Designing a minibinder against a Burkholderiaceae phasin

The target is a phasin from Burkholderiaceae, one of a class of proteins that coat bacterial polyester storage granules. The site is almost entirely helical, mixing nonpolar side chains with polar and charged ones.

Target sequence: MTTNDEMLLRSMTALVSAHSKAISRFGANVVVMTKFLEAVLPQLSGAQIERTVQAFRAQIGEAMAVADADAGVLPGEYRATLIEQSNVLLNRLGGNAPPASTSSH

The starting binder has 70 residues, forming two helices joined by a loop: SPLDDLMAEVNGQIKVLKRKIKYFKDKLDGIDDPESVLAAVIKAIIKAAKSMLKTSKAKKKVVKAMMKKQ

Backbone model:
Amino acid sequence: MTTNDEMLLRSMTALVSAHSKAISRFGANVVVMTKFLEAVLPQLSGAQIERTVQAFRAQIGEAMAVADADAGVLPGEYRATLIEQSNVLLNRLGGNAPPASTSSH
Amino acid sequence: SPLDDLMAEVNGQIKVLKRKIKYFKDKLDGIDDPESVLAAVIKAIIKAAKSMLKTSKAKKKVVKAMMKKQ
């Protein structure tokens, strides 16, 4: 095994180990967050959902401003994902029962 | 060997990610309203896990190439 092979092996081992930890943390975090949403969403009234939508829009706006500060350093995928997923969630919170022609809902 | 250990760890990543994808796909199938907020969150989680799985498979290809060089 050459010196370059030893360096590649060491680098790959460190990368794989770090990624394993990230995958484990990701897996646990998404389960916890999903369980929390399962517990909270059925308890929200329509008025609470409306206030949540307003707060969530403001909070995502702040997150996008932070992402803009990093735009020249990182690919735009982080910011694009924030926009895409937040819009999907906002649509599902407000759009699952769109306004009927008879009332404003 | 170090390469065998590395391959085993990468295969473990793939296994864990595939199991998480199945867990959330099964949860998604159990949701009555596919247009709900919860369904949207779970779809996003599955998409993220699939992206991570592609990365682990790419690392597996690199480790395989390292094993062939030896």

Every structure and binding outcome here is predicted by computation, not measured. Each design makes substitutions in the working design, the best binder so far, and is compared with it.

1. Q to E at position 13, K to Y at position 20 and A to G at position 48 have a strongly negative predicted effect. No reliable complex emerges. In helix 1, Q13 donated or accepted hydrogen bonds at target S20 and the V16 backbone, and K20 lay against target G27; in helix 2, A48 met target F26. Glutamate cannot donate such bonds and glycine destabilizes helices, so either could be responsible.

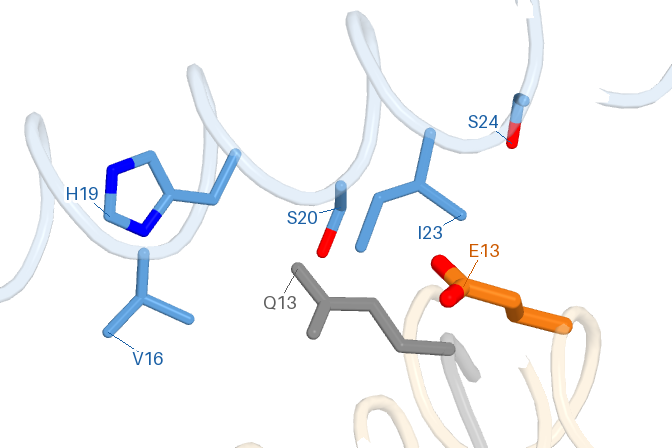
Q to E at position 13 near target V16, H19, S20 and I23, with the old side chain gray, the new one orange and target residues blue. Here and below, any dashes link polar atoms that lie close in one sampled model; the text counts only contacts that most of the models share.

2. With M to W at position 66, the modelled interaction gets weaker. Both residues contact target L8, L9 and M12 from the end of helix 2. Since the partners are unchanged, flexible methionine may simply fit them better than a rigid ring.

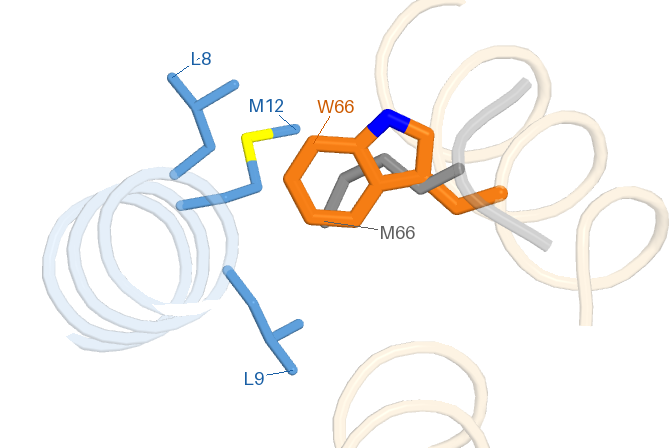
M to W at position 66, with target L8, L9 and M12.

3. K to I at position 20, F to W at position 24 and K to A at position 68 give a design superior by the score, which becomes the working design. In helix 1, I20 only grazes target I23, F26 and G27, while W24 retains phenylalanine's partners, target V30, V31 and T34. Position 68 has no lasting contact, and binder K27 and V41 lose touch with target T34 and L89, respectively. A broader ring and one less charge may suit this largely nonpolar patch, though no substitution is isolated.

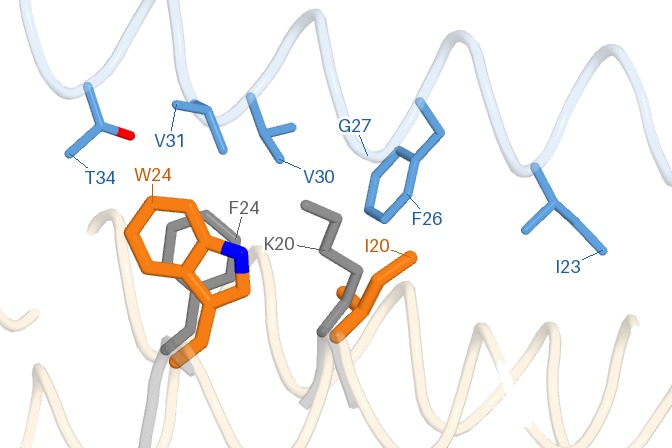
F to W at position 24 and K to I at position 20, with target I23, F26, G27, V30, V31 and T34.

4. M to K at position 67 leaves the score essentially unchanged, and the working design stays. Neither residue makes a lasting target contact from this end of helix 2, which probably explains why a charge is tolerated.

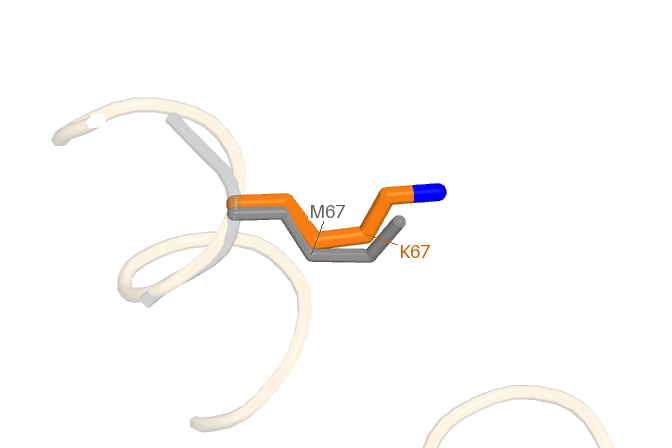
M to K at position 67, with no target residue close enough to draw.

5. The modelled interaction gets stronger with G to N at position 12, in helix 1, and I to L at position 31, in the loop. Both are carried forward, though neither position consistently touches the target. Elsewhere, binder A49 gains target F26, and binder M52 gains packing and a backbone hydrogen bond with target H19. Binder K59 loses its bond to that histidine, and Q13 its packing against target S20. The benefit seems indirect, perhaps because replacing glycine steadies the helix.

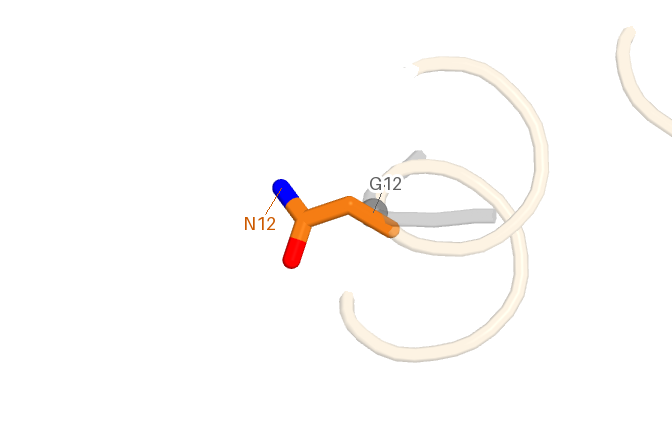
G to N at position 12, with no target residue close enough to draw.

6. Q to T at position 13, V to W at position 37 and K to R at position 69 make a design far inferior by the score. Its placement is uncertain. Previously, Q13 hydrogen-bonded to target V16 and S20, V37 at the start of helix 2 nestled against target L41, R92 and L93, and K69 paired with target D5. Threonine may fall short and tryptophan may crowd its neighbors, whereas arginine preserves the charge.

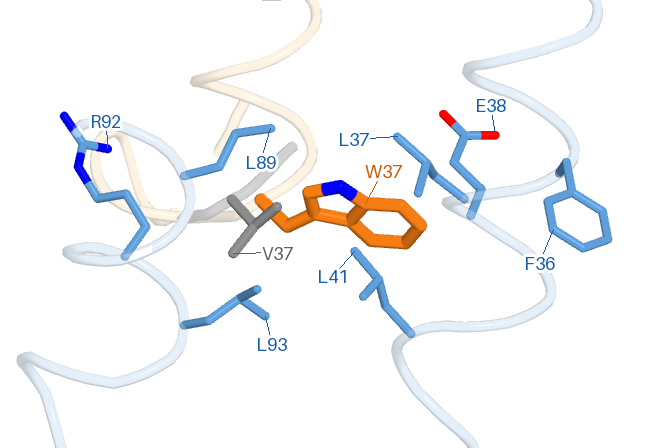
V to W at position 37, laid onto the earlier design's pose, with target L37, L41, L89, R92 and L93.

7. The predicted effect of L to F at position 17, S to D at position 36 and S to L at position 56 is strongly negative. No dependable arrangement is found. L17 in helix 1 had met target I23, the loop backbone at S36 bonded to target R92, and S56 in helix 2 bonded to target H19. Leucine lacks serine's hydroxyl and phenylalanine adds bulk, but their effects cannot be separated.

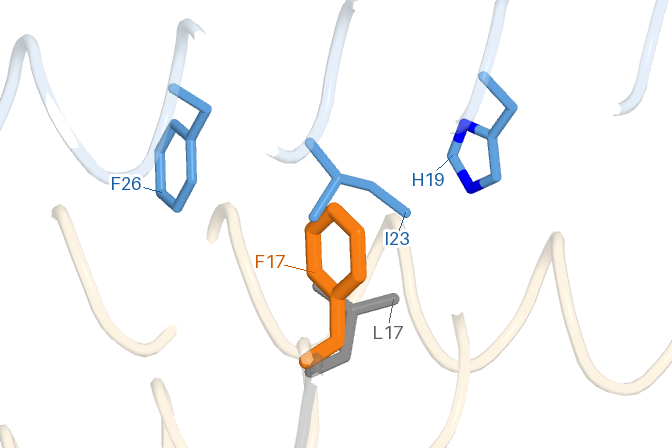
L to F at position 17, laid onto the earlier design's pose, with target H19, I23 and F26.

8. I to H at position 45 and S to K at position 56, both in helix 2, make the modelled interaction much weaker. The complex is no longer well defined. I45 had rested against target F26 and V30, nonpolar surroundings that probably disfavor histidine. Lysine may also be too long to reproduce serine's bond to target H19.

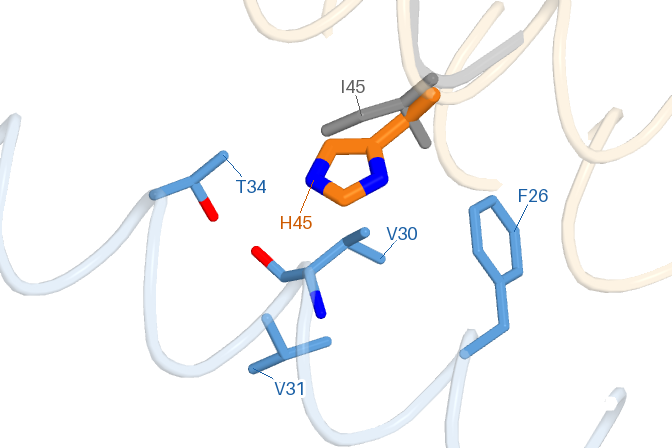
I to H at position 45, laid onto the earlier design's pose, with target F26, V30, V31 and T34.

9. For V to P at position 62, the predicted effect is neutral, and valine stays. Proline keeps the contact with target M12, while other contacts shuffle: binder K59 regains a hydrogen bond to target H19 as M52 loses one. Proline usually disrupts helices, but may cost less this late in helix 2.

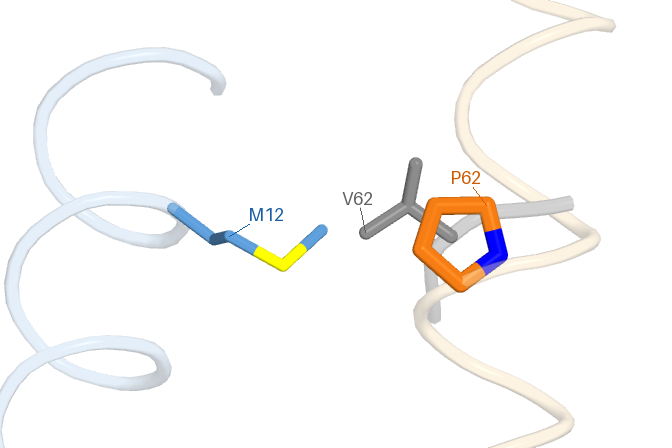
V to P at position 62, with target M12.

10. P to Y at position 34 scores about the same and is not kept. Proline's backbone bonded to target R92 from the loop, whereas tyrosine only brushes that arginine. Binder K59 gains contact with target V16. The lost bond appears dispensable.

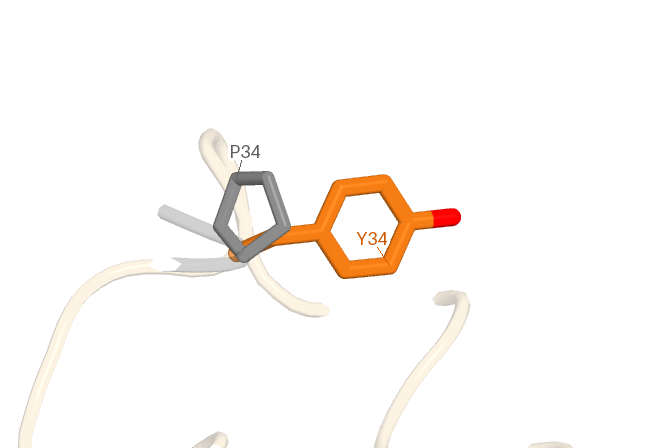
P to Y at position 34, with no target residue close enough to draw.

11. A to Q at position 40, K to P at position 43 and V to L at position 62 leave the design far inferior by the score. No trustworthy pose remains. In helix 2, A40 touched target R92, K43 sat near that like charge, and V62 met target M12. Any relief of repulsion may be outweighed by proline distorting the helix beside the interface, or by crowding from the larger residues.

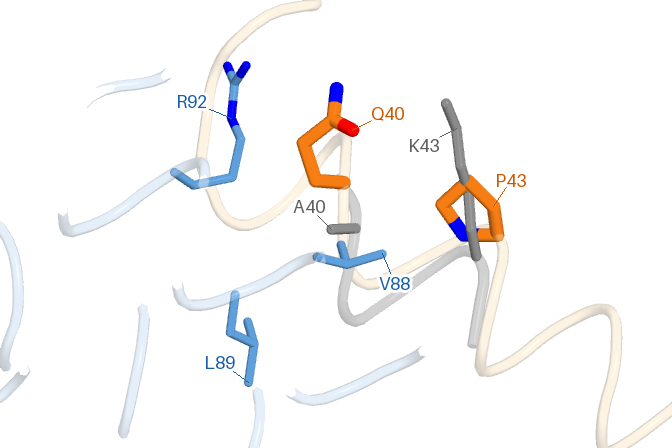
A to Q at position 40 and K to P at position 43, laid onto the earlier design's pose, with target V88, L89 and R92.

12. The modelled interaction gets weaker with I to W at position 20 and W to F at position 24. W20 presses more fully against target I23, F26 and G27, but F24 reaches only target V30, losing V31 and T34. Phenylalanine reached all three in the starting binder, so the new bulk at position 20 may be displacing helix 1.

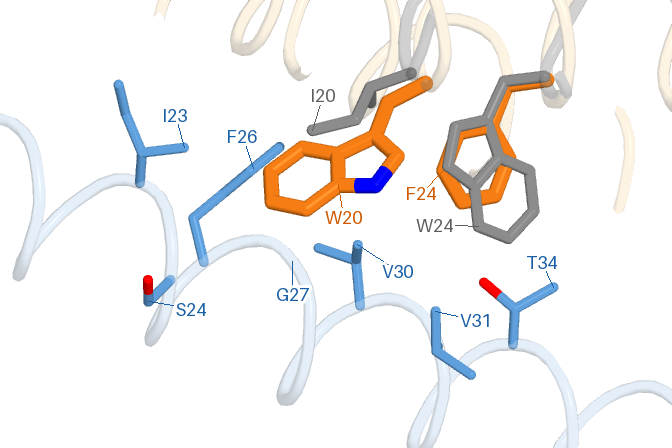
I to W at position 20 and W to F at position 24, with target I23, F26, G27, V30, V31 and T34.

13. E to R at position 35 and S to V at position 56 have a negative predicted effect. The loop arginine retains a backbone bond to target R92 but forfeits glutamate's salt bridge. Valine loses the bond to target H19 and merely skims target I23. Binder Q13 also loses its bond to target S20. Any of these polar losses could matter.

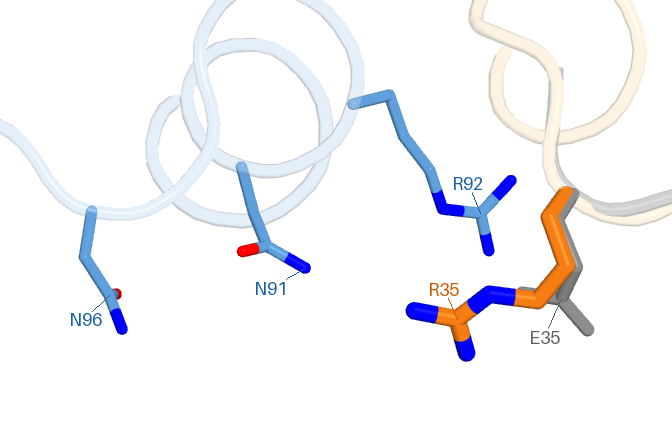
E to R at position 35, with target N91, R92 and N96.

14. With K to Y at position 59, the predicted effect is positive, and tyrosine joins the working design. From helix 2, lysine touched target M12 and bonded to the target L15 backbone. Tyrosine instead lies across target M12, L15, V16 and H19. Covering this mostly nonpolar surface with a ring apparently outweighs losing both that bond and the one from binder P34 to target R92.

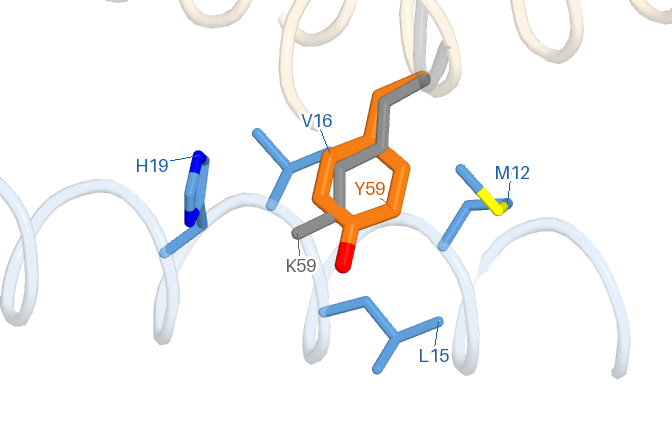
K to Y at position 59, with target M12, L15, V16 and H19.

15. E to K at position 9, L to A at position 17 and I to A at position 20 make the modelled interaction much weaker. The binder finds no convincing position. E9 had touched target V16 and bonded to target S20, L17 met target I23, and I20 made only light contact. The charge reversal or the loss of nonpolar bulk along helix 1 could be responsible.

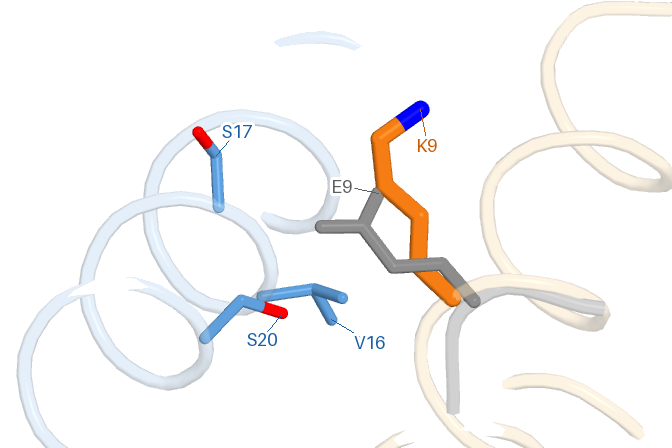
E to K at position 9, laid onto the earlier design's pose, with target V16, S17 and S20.

16. Alone, E to Y at position 9 is inferior by the score. Tyrosine preserves both the contact with target V16 and the bond to target S20, but binder Q13, one turn away, loses its own bond to that serine. The ring may disturb their shared polar network.

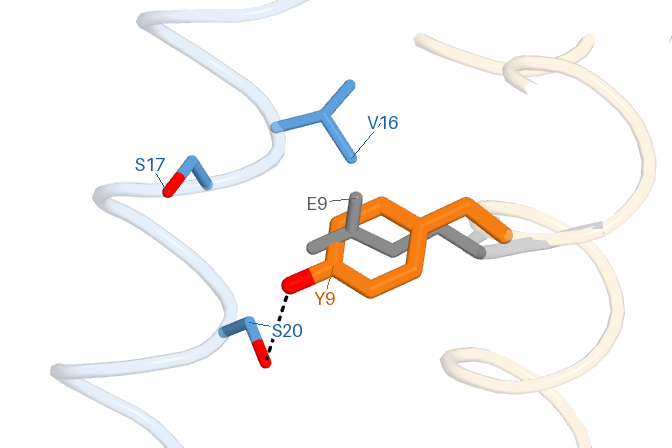
E to Y at position 9, with target V16, S17 and S20.

17. S to W at position 36 has a negative predicted effect. Tryptophan lies against target R92 and L93, replacing serine's backbone bond to R92. Binder E35 loses its salt bridge and backbone bond to that arginine, and V37 its packing there. The added bulk seems to cost the loop more than it contributes.

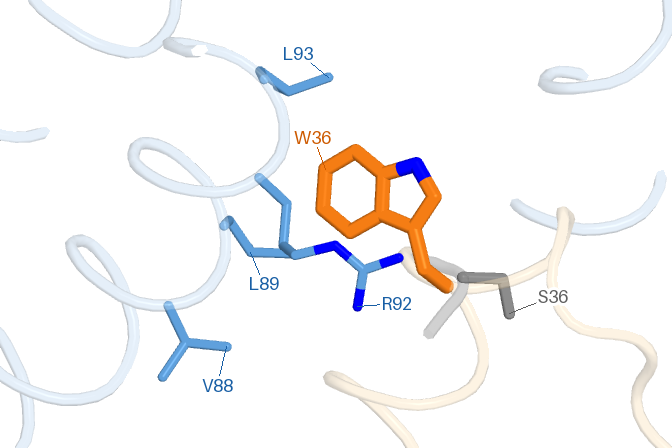
S to W at position 36, with target V88, L89, R92 and L93.

The best binder overall is design 14, far superior to the start by the score, with a confidently predicted interface. It carries N12, I20, W24, L31, Y59 and A68: SPLDDLMAEVNNQIKVLKRIIKYWKDKLDGLDDPESVLAAVIKAIIKAAKSMLKTSKAYKKVVKAMMAKQ

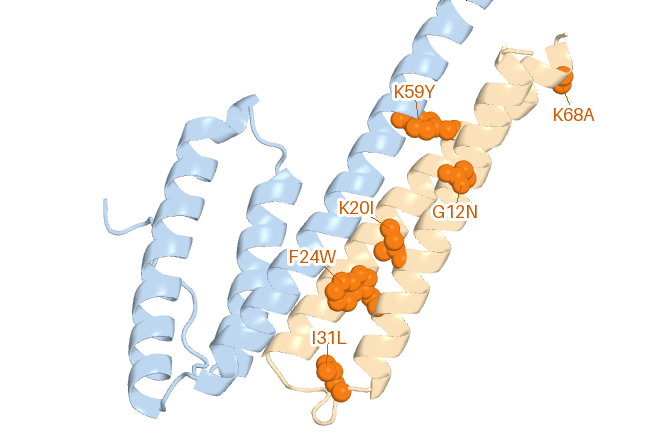
The final complex, with the target pale blue, the binder pale orange and side chains that differ from the start as orange spheres.

The predictions favor nonpolar coverage along the target's long helical face. Binder L6, V10 and M66 cover the stretch from target L8 to V16, and tyrosine at position 59, the only improvement isolated to one substitution, spans target M12 to H19. Binder L17, I45, A48, A49 and M52 surround target I23 and F26, while aromatic W24 covers target V30, V31 and T34.

The favored designs also keep specific polar partners: binder E9 and Q13 for target S20, S56 for target H19, and acidic E35 for target R92, with small S36 and V37 beside it. Binder positions 34, 62 and 67 tolerate some change. The predictions disfavor large rings at positions 9, 36 and 66. More tentatively, since these substitutions came in groups, they argue against replacing Q13, L17 or S56, and against glycine, proline or polar residues where the middle of helix 2 meets the target.